# Reshaping a nanobody against a Desulfoluna nucleotidyl transferase domain

A lone lysine stands among the acidic and hydrophobic side chains of a site on the polymerase nucleotidyl transferase domain from Desulfoluna, the target of this nanobody. All structures and outcomes here are computed, not measured.

Target sequence: MKRFGLKPSEIMAIQMAAARFPSVESILIFGSRAKGTEKAASDIDLAVKGEGVSPEEILKLKDILEEETLIPYFFDIIHYNTLQSPALRSHIHRVGKAIYRKTASS

Starting nanobody: QVQLVESGGGSVQAGGSLRLSCAASGYTYLIDQMGWFRQAPGKEREGVAALNTRDGSTYYADSVKGRFTVSLDNAKNTVYLQMNSLKPEDTALYYCAARMFSRRVTIDVDRYEYWGQGTQVTVSA

Backbone model:
């Protein structure tokens, strides 16, 4: 059963990629896929939460998702903690849904 | 962090022209798009023009198409907005904005992460 227009294997791949970055505390999916209004080729919009996440880590995460996984879509990734846009923050607040949460212990 | 500094605002009579500049600094190698937005008194902020910094593609609001041109100086990480045939209705605070980590050009205000402080444009009748 698909969630956000994604196969379970695709969701797992996002989670596994995110888990490679200890600074990432959680990821929200937002945009059309979170609202259930996505088109067949819609981008995957992700908001990365984590105070210690660097821009370089987000770039590396995006590269992993687009080059190492079999996910056939492009990603639009933002760092939630440094947002300066009230409109984007409000959108994520209204429609964002967690797709990954870091486990508290190993 | 990305910092955006607008300049070039001012007062002009209807039919005149102005050129706005927006200089980006900080993590500029991560910026995929830059755009111009405006907010008139009592109105919501609206998109004016945007440019993809990687492939040069552009998008314009219908209200400015044919009158405004967005362009980029990659060497300076500076985007420009050439505003011709200005009308009193173009009076607003003009903002520069930037997006990272995305491929599609848009003038949707709720897609932009980083914002400048704005520069005032006033067009007299």

Each mutant is compared with the parent, the best design so far. Numbering is sequential along each chain, not an antibody scheme, and residues belong to the nanobody unless assigned to the target.

## D110L

What happens when a CDR3 aspartate becomes leucine? Predicted binding is greatly improved, and this mutant becomes the parent. The starting design has no reliable placement, whereas L110 rests against target helix residues A87 and H91. This patch probably favors a hydrophobic side chain over a charge that is costly to strip of water.

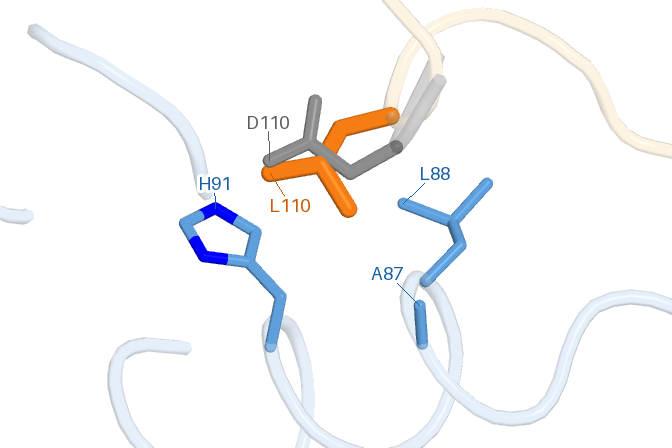
D110L beside target A87, L88 and H91, with the old side chain gray, the new one orange and target residues blue. The close-ups each come from a single predicted structure, whose polar contacts are dashed; the text goes by what most predictions agree on, which may be fewer bonds.

## R111N

Can asparagine stand in for the next residue, an arginine? The mutant scores below the parent and is dropped. R111 forms salt bridges with target strand residues D45 and D76, while N111 finds no lasting partner. Other contacts shift: R99 loses target D76 and R104 picks up target D45, so the cause may extend beyond position 111.

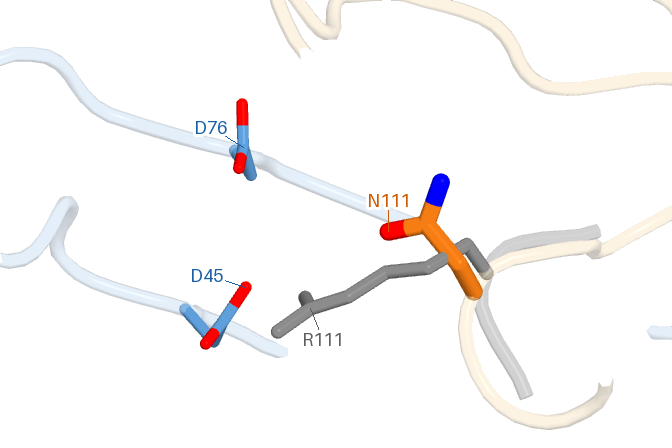
R111N with target D45 and D76.

## R103G

How does glycine fare at CDR3 position 103? Predicted binding is sharply reduced. R103 pairs with target D43 and lies against target F74. Glycine gives up both, and new backbone hydrogen bonds, including its own to target F75, do not compensate. Lost packing and a floppier loop are plausible causes.

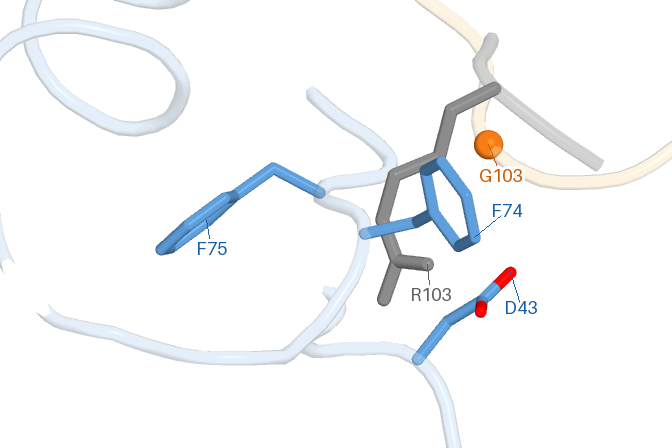
R103G with target D43, F74 and F75, the old binder laid onto the new pose.

## F101R

What if a CDR3 phenylalanine becomes arginine? The mutant scores far below the parent. F101 covers I58, L59 and K62 on a target helix, and with R101 the complex has no dependable pose. A positive charge seems ill suited to two aliphatic side chains and a lysine.

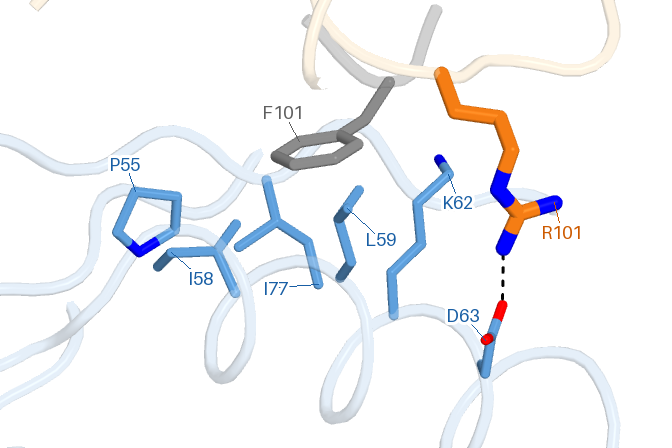
F101R with target P55, I58, L59, K62, D63 and I77.

## L110N

Will asparagine serve at 110? Predicted binding is greatly reduced. Leucine's contact with target A87 and H91 gives way to an uncertain placement. Asparagine is uncharged and roughly leucine's size, which suggests that hydrophobicity matters here, beyond removing the original charge.

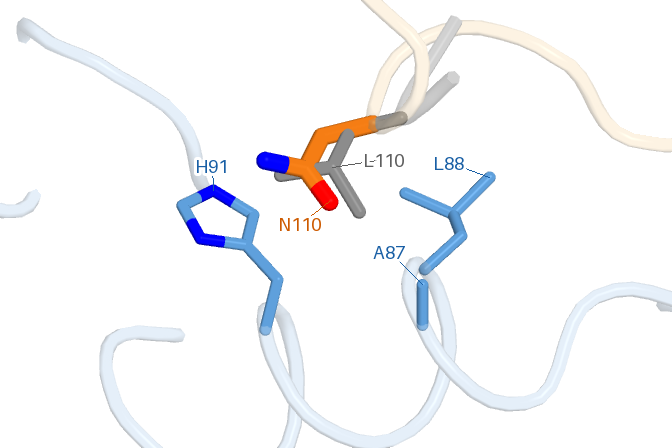
L110N with target A87, L88 and H91.

## E113R

What does reversing the charge at CDR3 position 113 do? This mutant falls far below the parent. E113 touches target I78 and L83 and makes a backbone hydrogen bond with target Q84. With arginine no clear pose emerges, perhaps because its long side chain cannot fit there.

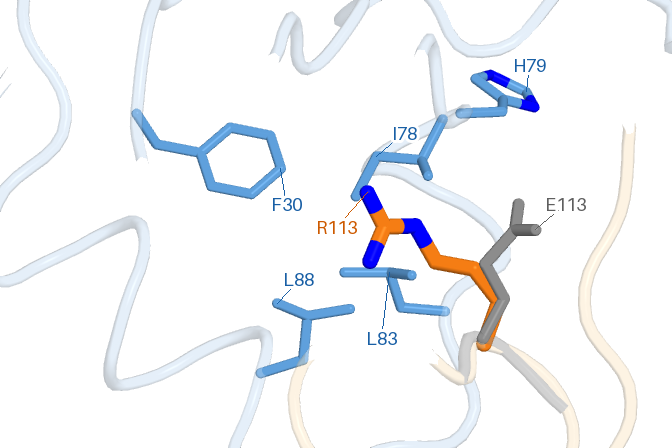
E113R laid onto the parent's pose, with target F30, I78, H79, L83 and L88.

## M100V and Y112D

How do these two CDR3 replacements fare together? Predicted binding is heavily reduced. In the parent, M100 meets target P55 and Y112 grazes target S85 and L88; the mutant cannot be placed reliably. Either the branched valine or the new charge could disturb the loop, and their effects cannot be separated.

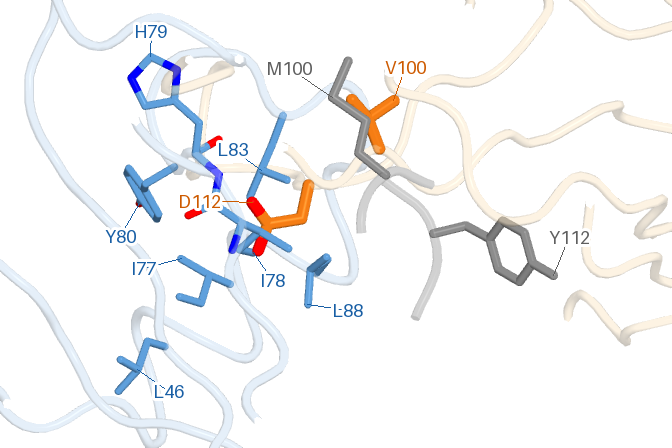
M100V and Y112D laid onto the parent's pose, with target I77, I78, H79, L83 and L88.

## F101R and L110S

What if arginine at 101 is paired with serine at 110? The pair scores far below the parent. Hydrophobic side chains facing both target helices are removed, and no trustworthy pose remains. F101R is damaging alone, so serine's share is unknown.

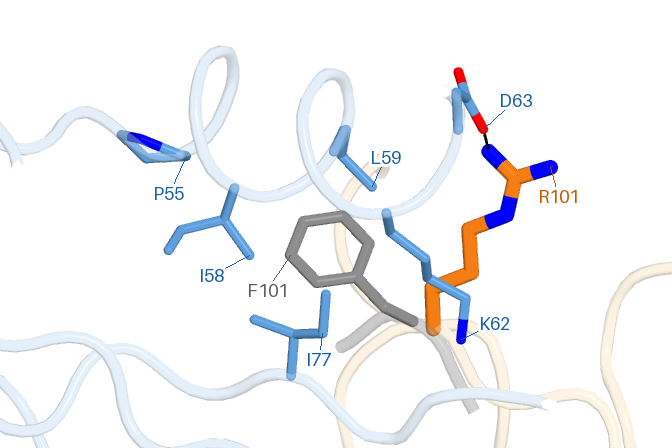
F101R with target P55, I58, L59, K62, D63 and I77.

## Y27F and E113G

What comes of trimming a CDR1 tyrosine and the CDR3 glutamate? Predicted binding is essentially unchanged, so the parent stays. F27 touches target P55 as the tyrosine does. G113 loses the packing on target I78 and L83 but keeps the backbone bond to target Q84, while F101 gains one to target I77. Neither the hydroxyl nor the carboxylate looks essential, although opposing effects could cancel.

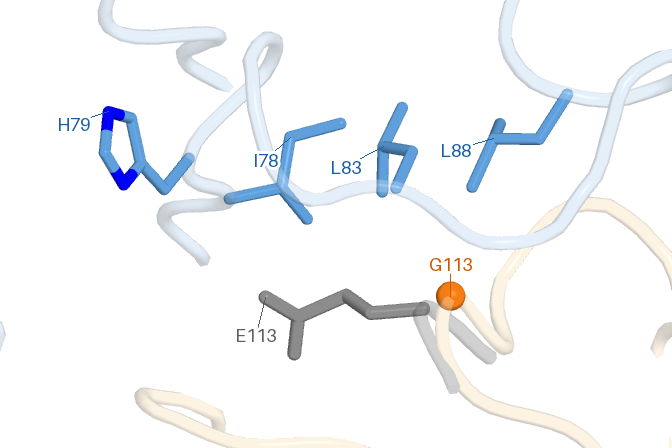
E113G with target I78, H79, L83 and L88.

## Y114F

Does this CDR3 tyrosine need its hydroxyl? The mutant scores about level with the parent and is not kept. Either ring lies against target loop residue Q84, so the ring appears sufficient in this parent.

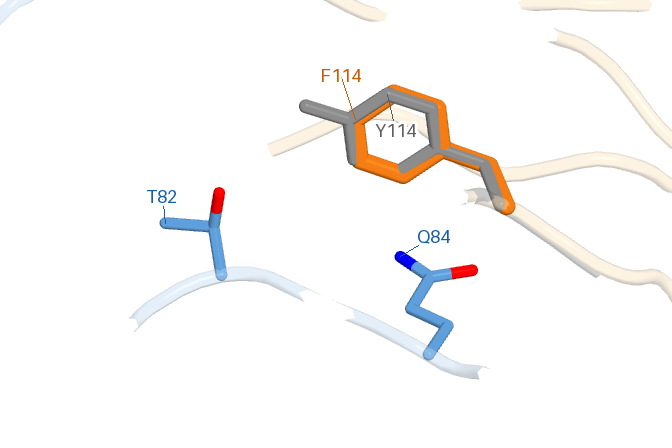
Y114F with target T82 and Q84.

## E113A

How does alanine do at 113? Predicted binding is improved, making this the new parent. A113 lets go of target I78 but retains target L83 and the backbone bond to target Q84. F101 adds packing and a backbone bond with target I77, and Y114 a hydrogen bond to target T82, while M100 leaves target P55. Those gains also appear in the glycine mutant, so alanine's edge may be a methyl group that still reaches target L83, or a stiffer backbone.

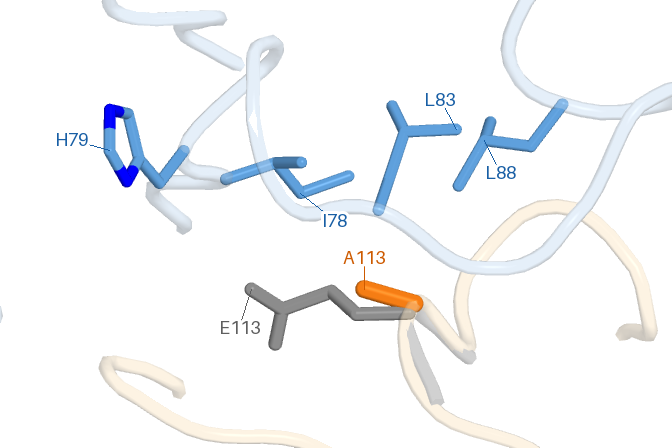
E113A with target I78, H79, L83 and L88.

## L30F and R103H

What do aromatic rings at CDR1 position 30 and CDR3 position 103 bring? The mutant scores above the parent, and both replacements are carried forward. L30 touches only target P55, whereas the broader F30 also reaches target E56 and L59. H103 gives up the salt bridge to target D43 but still contacts target F74 and bonds to target D76 through its backbone. Y29 loses a hydrogen bond to target E56. Wider coverage of the helix may explain the gain, but neither replacement is tested alone.

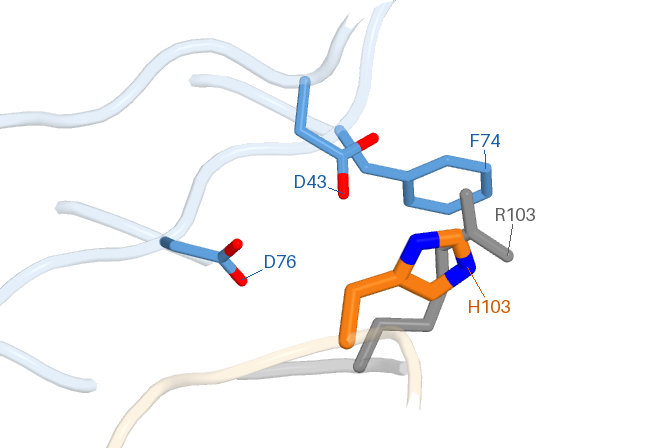
R103H with target D43, F74 and D76.

## H103T and R111K

What about threonine at 103 with lysine at 111? Predicted binding stays much the same, and the parent is retained. K111 preserves the salt bridges to target D45 and D76. T103 keeps histidine's contacts and adds a hydrogen bond to target K62. Arginine, histidine and threonine all touch target F74, which glycine does not, suggesting that this contact matters more than charge.

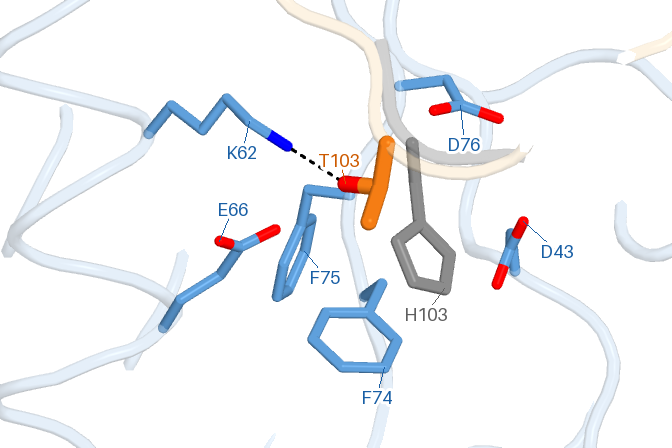
H103T with target D43, K62, E66, F74, F75 and D76.

## F101R and L110S in the current parent

How does this pair fare on the changed background? Predicted binding is again greatly reduced. F101 now spans target P55, I58, L59 and I77, while R101 touches only target K62 and loses the backbone bond to target I77. S110 leaves target A87 and H91 and merely brushes target L88. A pose survives this time, but with both hydrophobic patches poorly covered.

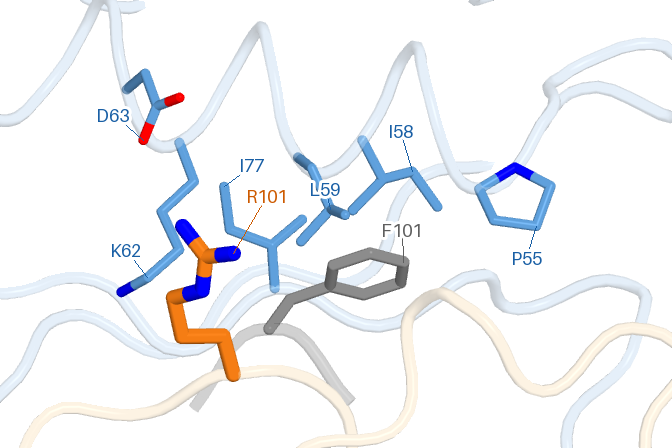
F101R with target P55, I58, L59, K62, D63 and I77.

## F30W and L110A

What follows from enlarging position 30 while shrinking 110? The mutant lands far below the parent. W30 meets the same target residues as phenylalanine: P55, E56 and L59. A110 loses target A87 and H91 and only skims target L88. Alanine's short reach is the likelier cause, though tryptophan may contribute.

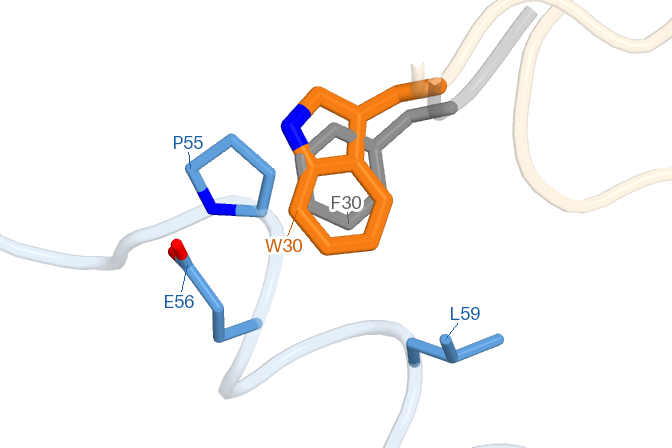
F30W with target P55, E56 and L59.

## R111P

What does proline do at 111? Predicted binding is about unchanged, and the parent stays. Both salt bridges, to target D45 and D76, disappear, leaving only a faint contact with target L88. They are therefore dispensable in this design. Proline might compensate by stiffening the loop, as asparagine would not, but the contacts do not explain the result.

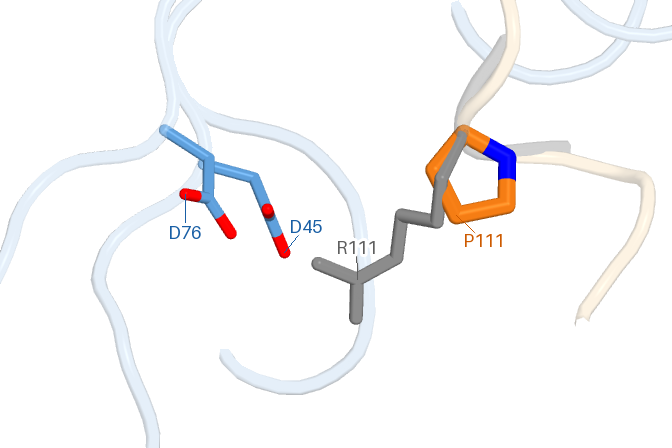
R111P with target D45 and D76.

## A113V

How does valine compare with alanine at 113? It scores far below the parent. V113 keeps target L83 and the backbone bond to target Q84 and adds target I78, while Y27 loses target P55. These contacts hardly account for so large a drop. Since the longer glutamate is tolerated, branching next to the backbone may be what crowds the position.

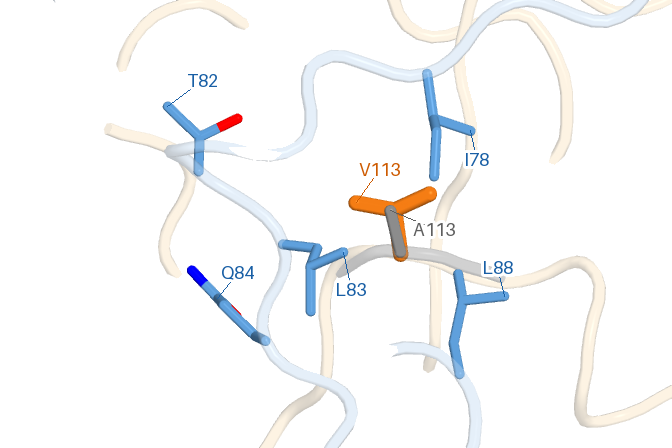
A113V with target I78, T82, L83, Q84 and L88.

## F30L and R111L

What happens with leucine at both 30 and 111? Predicted binding is reduced. L30 keeps target P55 and L59 but loses target E56, to which Y29 bonds again. L111 exchanges two salt bridges for a slight touch on target D45. Proline loses those bridges without penalty, so the smaller side chain at 30 may be responsible, or leucine may sit poorly beside the aspartates.

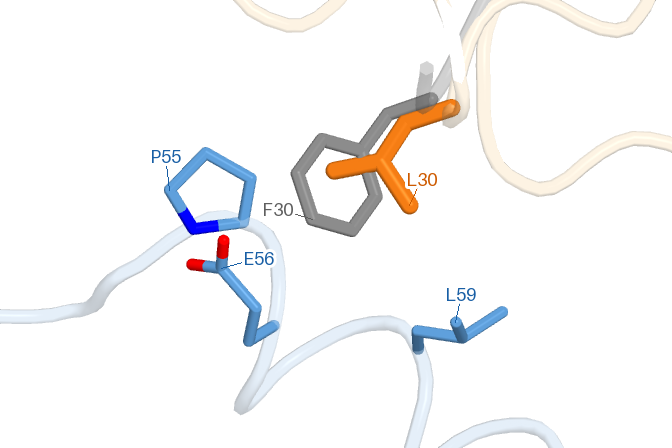
F30L with target P55, E56 and L59.

## S102R

What if a CDR3 serine becomes arginine? The mutant scores below the parent. S102 only grazes target K62 and D76. R102 forms a salt bridge with target D63 but brings its positive charge against target K62, and F101 loses target P55, I58 and L59. Repulsion and the displaced ring probably outweigh the new ion pair.

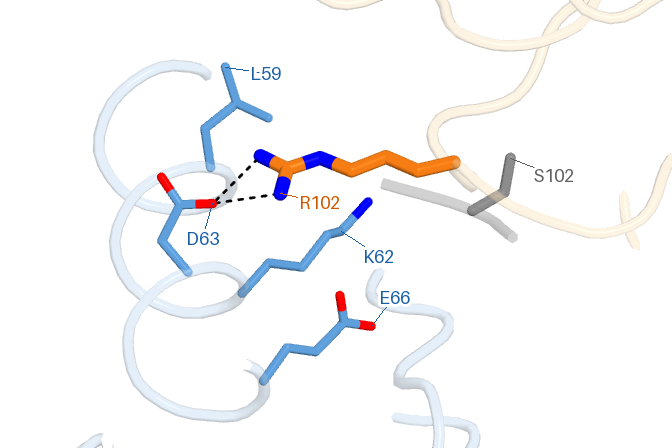
S102R with target L59, K62, D63 and E66, the old binder laid onto the new pose.

## What the target favors

The best design carries L30F, R103H, D110L and E113A. It scores far above the start and has a confidently modelled interface.

Final nanobody: QVQLVESGGGSVQAGGSLRLSCAASGYTYFIDQMGWFRQAPGKEREGVAALNTRDGSTYYADSVKGRFTVSLDNAKNTVYLQMNSLKPEDTALYYCAARMFSHRVTIDVLRYAYWGQGTQVTVSA

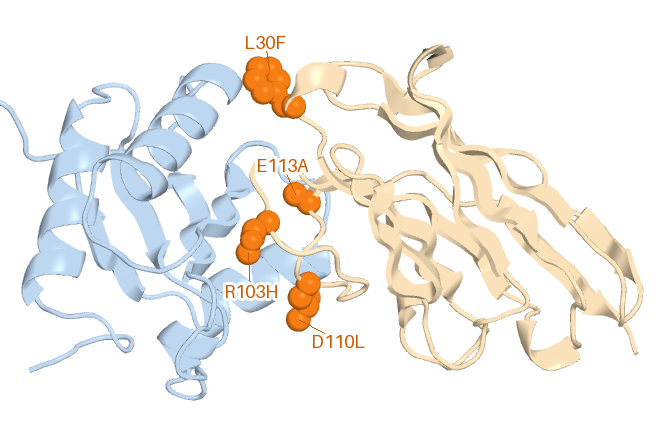
The final complex, with the target pale blue, the nanobody pale orange and side chains that differ from the start as orange spheres.

The predictions favor hydrophobic side chains on two target helices: leucine at 110 against target A87 and H91, and phenylalanine at 101 against target P55, I58 and L59, probably helped by an aromatic ring at 30. Position 113 does best with alanine, beside target L83. Position 103 seems to need a side chain that reaches target F74, though not a charged one.

Backbone hydrogen bonds fasten F101, H103 and A113 to target I77, D76 and Q84, respectively, and framework residues V2 and W115 also bond to target Q84. R99, R104 and R111 face the target's aspartates, although the bridges from 111 can be spared with proline there.

The predictions disfavor aspartate or asparagine at 110, arginine at 101 or 102, glycine at 103, asparagine at 111, and arginine or valine at 113. They also give no support to adding a salt bridge at the expense of hydrophobic packing.